Researcher: This site on the toxin RelG, from the Terrabacteria group, sets hydrophobic strand residues among charged side chains, so a binder has to cover greasy surface while accommodating the charges around it.

The target is: MTRKVILSRAVDRWLRKADARVARNIRDAIRWIAAAENPRVKGKALTGNLAGLWRYRVGDYRIVCRLDDAELMVLVLRVEHRSNVYRASRNQDSS

The starting nanobody is: QWQLVESGGGLVQAGGSLRLSCTASGFSVSDALIGWYRQTAGNEREWVAFISWNGIIGYADSVKGRFTISRDNAKNTVYLQMNSLKPEDTAVYYCAAFLDSDRDLAAFERYWGQGTPVTVSS

Predicted starting complex, target first:
């Protein structure tokens, strides 16, 4: 069962500007999240005011997304370099 | 404020067709992830289809091949063309929108319409 991938406009722009190797690695991770039977096993659920979102680590980057099993989709909202992670969720650090 | 208004529901014989409309005001449907949902009495709301701001489309298995979602940006409207209707398609149909914005991730909102009833008689 493969989920449809929806990229926010910010993520789409980011991927177009990123180094080709980095963009490929991020797209590969998104593809895995979309295709995995249980993608939550490799992700970290966010809490507090970001509850409902999931974070995945890809090298020096993190992907923030919403997983919706009923709608069979992955909504990819943010890709951040790990040095920027403190901006959005100071109460929830990376694992 | 932002509103979604569904229309196009009604009574139809099995095998028939209906086209539902979801018209937005206060925002552009081209900036939104629009979904169609349906609800029968005593049950939870069931997802039917979505169309994203960049044209990605998904359908529930129960409607694939029979229903088509589309968007007309000039009319600020999303449609659900429902063909080969079955009695089990009887429900109140709702549209909902999630807006693609550069706002902070903590603001995740879905805006709902009031629904349009569809009855499919056998």
């Amino acid at each position: 069962m493969t989920r449809k991938v929806i990229l926010s406009r910010a993520v789409d722009r980011w991927l177009r500007k990123a180094d080709a190797r980095v963009a490929r690695n991020i797209r590969d991770a998104i593809r895995w999240i979309a295709a995995a039977e249980n993608p939550r096993v490799k992700g970290k659920a966010l809490t507090g005011n970001l509850a409902g979102l999931w974070r995945y680590r890809v090298g020096d980057y993190r992907i923030v997304c919403r997983l919706d099993d009923a709608e069979l989709m992955v909504l990819v909202l943010r890709v951040e370099h790990r040095s920027n992670v403190y901006r959005a969720s100071r109460n929830q650090d990376s694992s | 404020q932002w509103q979604l208004v569904e229309s196009g529901g009604g009574l139809v014989q099995a095998g028939g067709s209906l086209r539902l409309s979801c018209t937005a005001s206060g925002f552009s449907v081209s900036d939104a992830l629009i979904g169609w949902y349906r609800q029968t009495a005593g049950n939870e709301r069931e997802w039917v289809a979505f169309i994203s701001w960049n044209g990605i489309i998904g359908y529930a298995d129960s409607v694939k091949g029979r229903f088509t979602i589309s968007r007309d940006n000039a009319k600020n409207t999303v449609y659900l063309q429902m063909n080969s209707l079955k009695p089990e398609d009887t429900a109140v149909y709702y549209c909902a929108a999630f807006l693609d914005s550069d706002r902070d991730l903590a603001a995740f909102e879905r805006y709902w319409g009031q629904g349009t009833p569809v009855t499919v008689s056998s």

Modeller: Every structure and outcome here reflects a computed view of the interface, not a laboratory measurement. Numbering runs sequentially along each chain, without an antibody scheme. All changes are in the binder, and each design is compared with the parent sequence, the best so far.

Researcher: What does W to Y at position 53, in CDR2, do?

Modeller: It is predicted to be severely damaging. W53 lies against target I6, L7, S8 and L75 and hydrogen-bonds to the L7 backbone. With tyrosine, no reliable binding arrangement emerges, perhaps because the smaller ring cannot do both jobs.

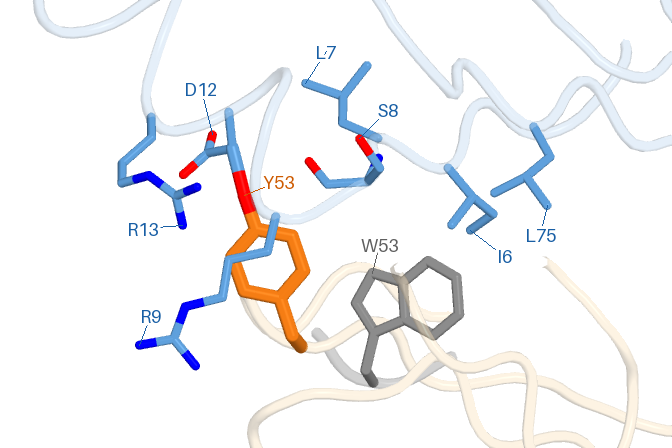
W to Y at position 53, with the old side chain gray, the new one orange, and target residues including I6, L7 and L75 blue. These views use one predicted model apiece and draw its polar contacts as dashes; a bond that most other predictions lack is treated as absent in the text.

Researcher: And I to V at position 56 in CDR2, with D to E at 102 and F to S at 108 in CDR3?

Modeller: This design is expected to be a stronger binder and becomes the parent sequence. V56 still touches target K4 and I6, while S108 gives up packing against target R66 and L75. Position 102, previously unengaged, gains a salt bridge to target R13 and a backbone hydrogen bond to target R78. Glutamate's reach may help, though its effect is not isolated. Binder D100 also switches its salt bridge from target R9 to R78.

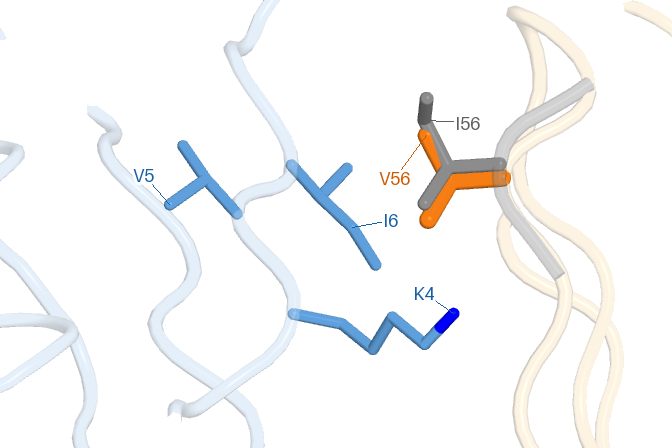
I to V at position 56, beside target K4, V5 and I6.

Researcher: What about W to M at position 53 with L to D at 105, in CDR3?

Modeller: The pair is predicted to be highly deleterious, leaving the binder's placement uncertain. Besides removing the tryptophan, it puts a charge where leucine rested against target L50, L53, L77 and R78. Either change could be responsible.

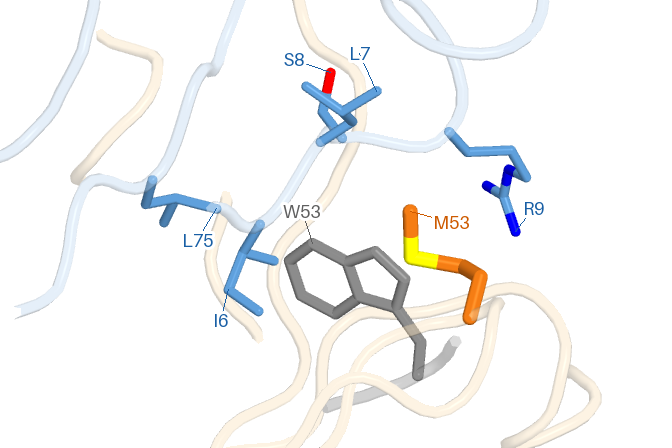
W to M at position 53, near target I6, L7 and L75.

Researcher: Take D to N at position 31 in CDR1, F to I at 50 in CDR2, and E to M at 102.

Modeller: A much weaker binder is expected. N31 trades a salt bridge with target R9 for a hydrogen bond and packing. F50 covered target K4, I6, E71 and M73, but isoleucine reaches only M73. M102 leans on target L77 and R78, without the R13 salt bridge.

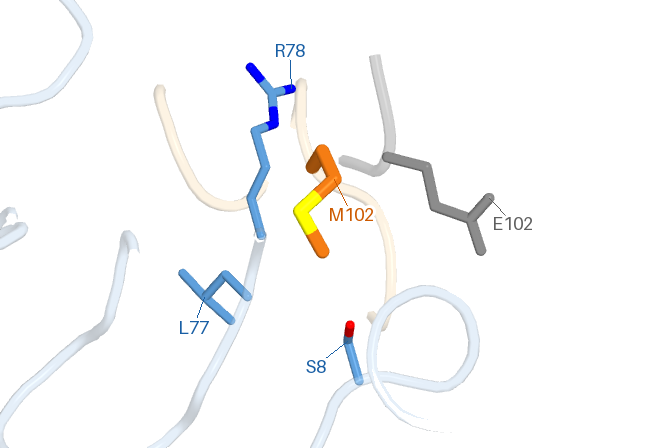
E to M at position 102 near target S8, L77 and R78, with the old binder overlaid on the new pose.

Researcher: How about V to M at position 56, plus F to M at 98 and R to Q at 110 in CDR3?

Modeller: Together they are predicted to be very damaging. In the parent sequence, V56 meets target K4 and I6, F98 meets target L75 and L77, and R110 pairs with target E71. The new complex is too uncertain to apportion blame.

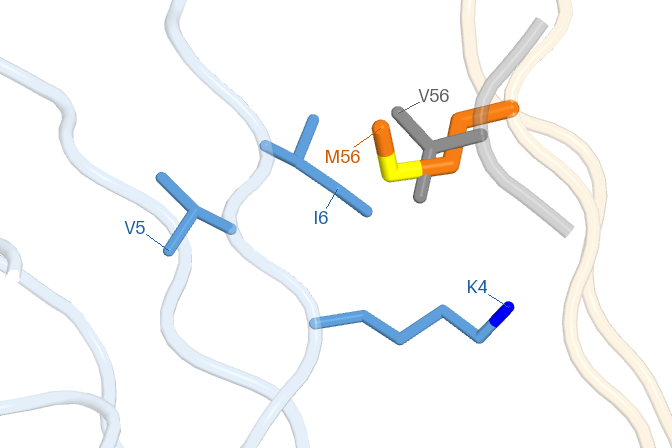
V to M at position 56, alongside target K4, V5 and I6.

Researcher: S to E at position 52 with V to Y at 56?

Modeller: That is predicted to be strongly deleterious, with no dependable structure. Both original CDR2 residues are small and touch target I6, so larger ones may crowd that strand.

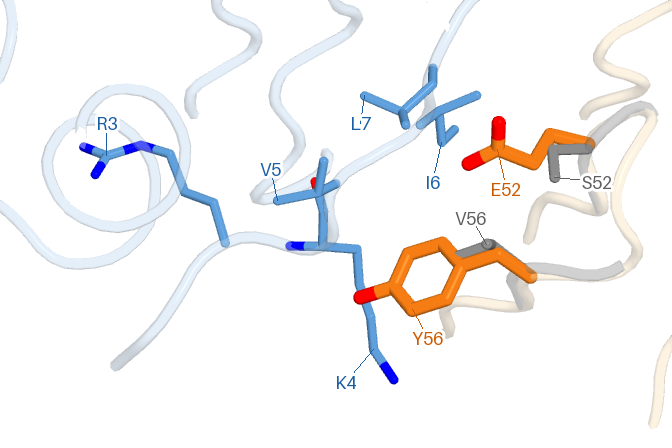
V to Y at position 56 and S to E at 52, superimposed on the earlier pose beside target R3 through L7.

Researcher: What happens with L to G at position 105 alone?

Modeller: The design is expected to be a weaker binder. Glycine has no side chain to replace leucine's packing against target L50, L53, L77 and R78, which probably explains the decline. Binder D100 and S101 also let go of target R78.

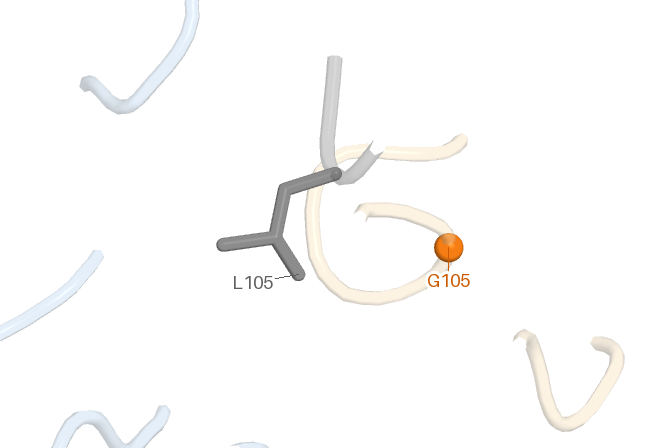
L to G at position 105, with the old binder overlaid on the new pose.

Researcher: And E to W at position 102?

Modeller: It is predicted to be damaging. Tryptophan only grazes target L77 and R78, and the R13 salt bridge disappears, along with the polar links from binder positions 100 to 102 to target R78. An acid seems better suited to these arginines.

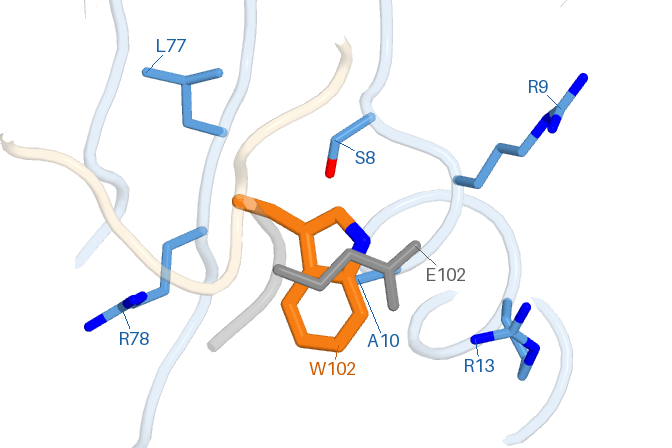
E to W at position 102, among target R9, R13, L77 and R78.

Researcher: What of F to L at position 50 with E to D at 102?

Modeller: This should be a far weaker binder, according to the prediction. Leucine loses target K4 and I6 and merely brushes E71 and M73. Aspartate keeps the charge but loses target R13 and R78, only skimming A10. Reach may matter at both positions.

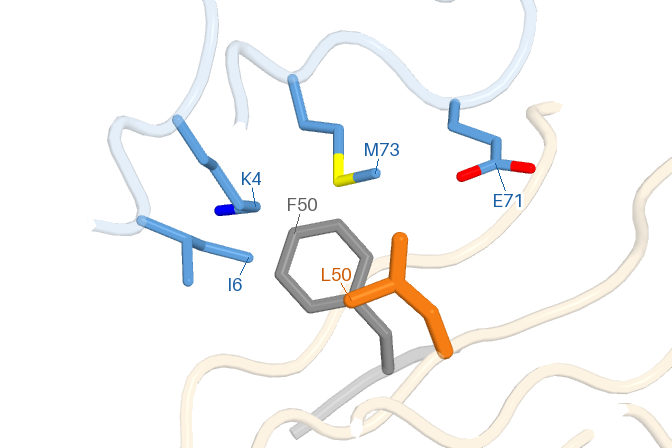
F to L at position 50, facing target K4, I6, E71 and M73.

Researcher: Consider W to F at position 53, D to R at 100 and R to N at 110.

Modeller: The combination is predicted to be severely deleterious, and no trustworthy pose results. Phenylalanine lacks tryptophan's hydrogen-bond donor, and the other changes remove the salt-bridge partners of target R78 and E71. All could contribute.

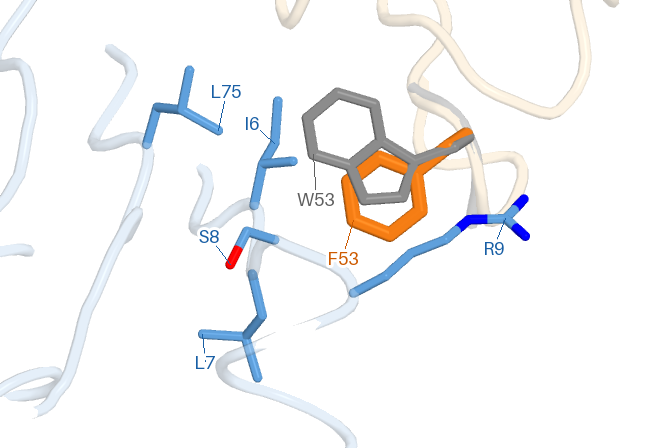
W to F at position 53, superimposed on the earlier pose near target I6, L7 and L75.

Researcher: D to Q at position 31 with W to V at 53?

Modeller: A much weaker binder is expected, with no settled placement. Glutamine lacks the charge that paired with target R9, and valine is probably too small to span tryptophan's patch.

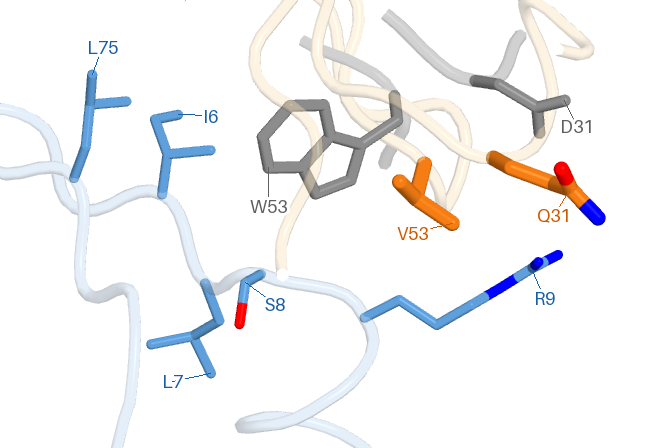
W to V at position 53 and D to Q at 31, near target I6, L7, R9 and L75.

Researcher: How do F to W at position 50 and D to Y at 100 fare?

Modeller: They are predicted to be deleterious. W50 keeps phenylalanine's contacts and adds a hydrogen bond to the target E71 backbone. Y100 touches target S8 and L77 and bonds to the L77 backbone. Losing the salt bridge from D100 to target R78, along with neighbouring contacts, may outweigh these gains.

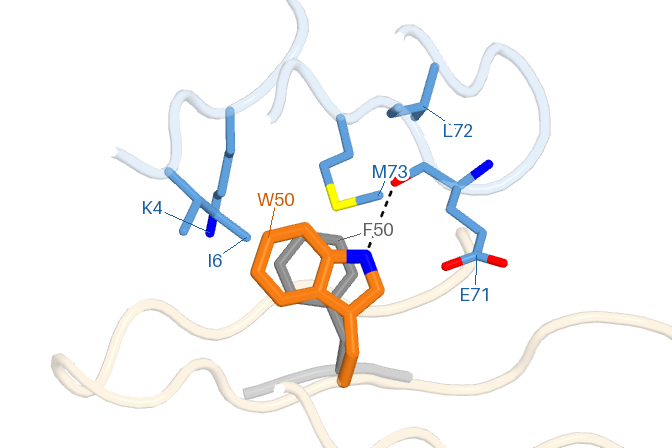
F to W at position 50, beside target K4, I6, E71 and M73.

Researcher: What about S to D at position 101 and A to R at 107, both in CDR3?

Modeller: The pair is predicted to be advantageous and is carried forward. D101 keeps serine's backbone hydrogen bond to target R78, and position 107 has no lasting target contact before or after. Binder F98 gains packing against target R66, but the contacts offer little explanation.

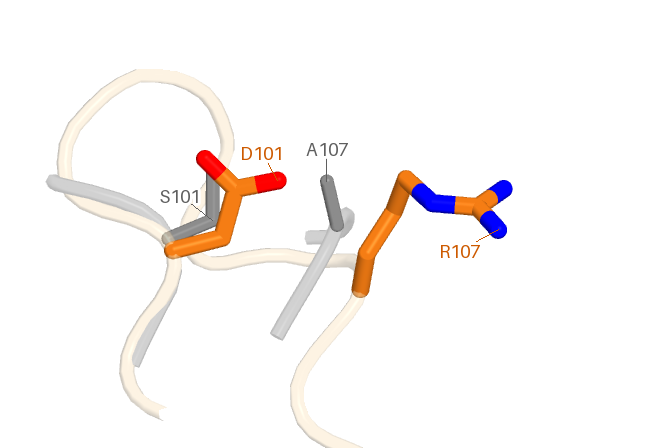
S to D at position 101 and A to R at 107.

Researcher: And V to I at position 56, G to S at 58 in CDR2, and D to T at 100?

Modeller: That design is predicted to be a far weaker binder. I56 keeps target I6 but loses K4, which S58 now touches. T100 rests on target L77 instead of pairing with R78. Backbone hydrogen bonds to target K4 and R78 also vanish, possibly loosening both loops.

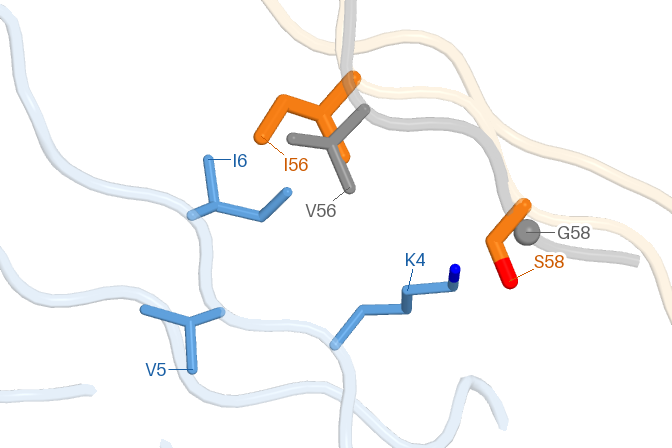
V to I at position 56 and G to S at 58, along target K4, V5 and I6.

Researcher: What does F to R at position 98 do?

Modeller: It is predicted to be beneficial and joins the parent sequence. Arginine loses target L75 and L77 and stays against target R66 despite their like charges, so its own contacts do not explain the gain. The benefit may be indirect, as binder D100 leaves target R78 to touch S8 and R9 and hydrogen-bond to the R9 backbone.

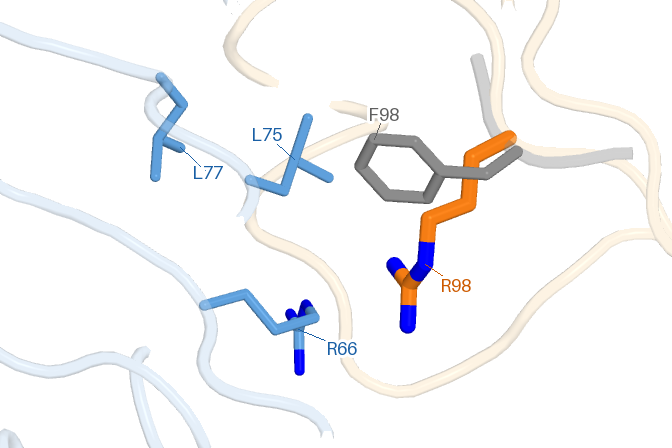
F to R at position 98, near target R66, L75 and L77.

Researcher: How about V to Y at position 56, I to Q at 57 in CDR2, and L to E at 105?

Modeller: These are predicted to be highly damaging. Y56 retains only target I6, and Q57 loses the backbone hydrogen bond to target K4. Leucine had covered target L75 and L77 and made a backbone hydrogen bond to R66, whereas E105 just skims target N49 and R90. A charge probably suits that greasy patch poorly.

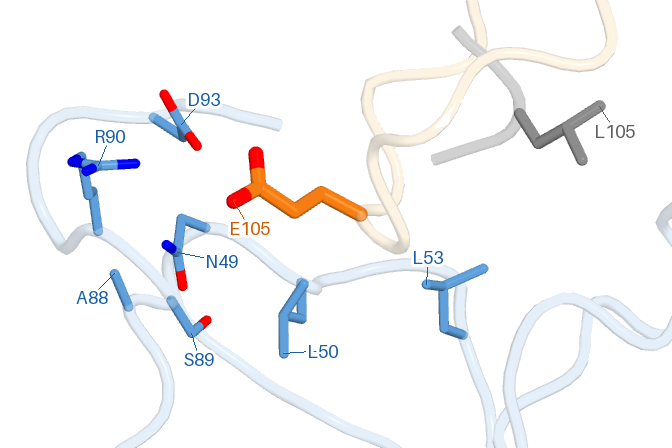
L to E at position 105 near target N49, L50, L53 and R90, with the old binder overlaid on the new pose.

Researcher: Which design comes out best overall?

Modeller: The one carrying V56, R98, D101, E102, R107 and S108. It is expected to be a much stronger binder than the start, and its interface is confidently modelled.

Its sequence is: QWQLVESGGGLVQAGGSLRLSCTASGFSVSDALIGWYRQTAGNEREWVAFISWNGVIGYADSVKGRFTISRDNAKNTVYLQMNSLKPEDTAVYYCAARLDDERDLARSERYWGQGTPVTVSS

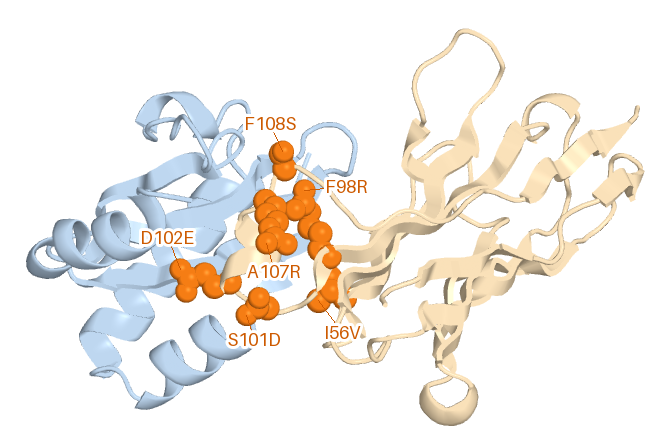
The final complex, with the target pale blue, the binder pale orange and side chains that differ from the start as orange spheres.

Researcher: So what does this target want from a binder?

Modeller: The predictions favor aromatic cover around target I6 from binder W53 and F50, flanked by compact residues at 52 and 56. In CDR3 they favor hydrophobic L105 against the target's leucines and, for unclear reasons, arginine over phenylalanine at 98. Around that core, binder D31 and D100 pair with target R9, E102 now with target R78, and R110 with target E71, which the framework's Y37 and W47 also contact.

Single changes argue against shrinking W53, stripping the side chain from L105, or replacing E102 with a bulky aromatic. Less certainly, since those changes come in groups, the predictions disfavor bulk at 52 and 56, an aliphatic residue at 50, an acid at 105, and losing the charges at 31, 100 and 110.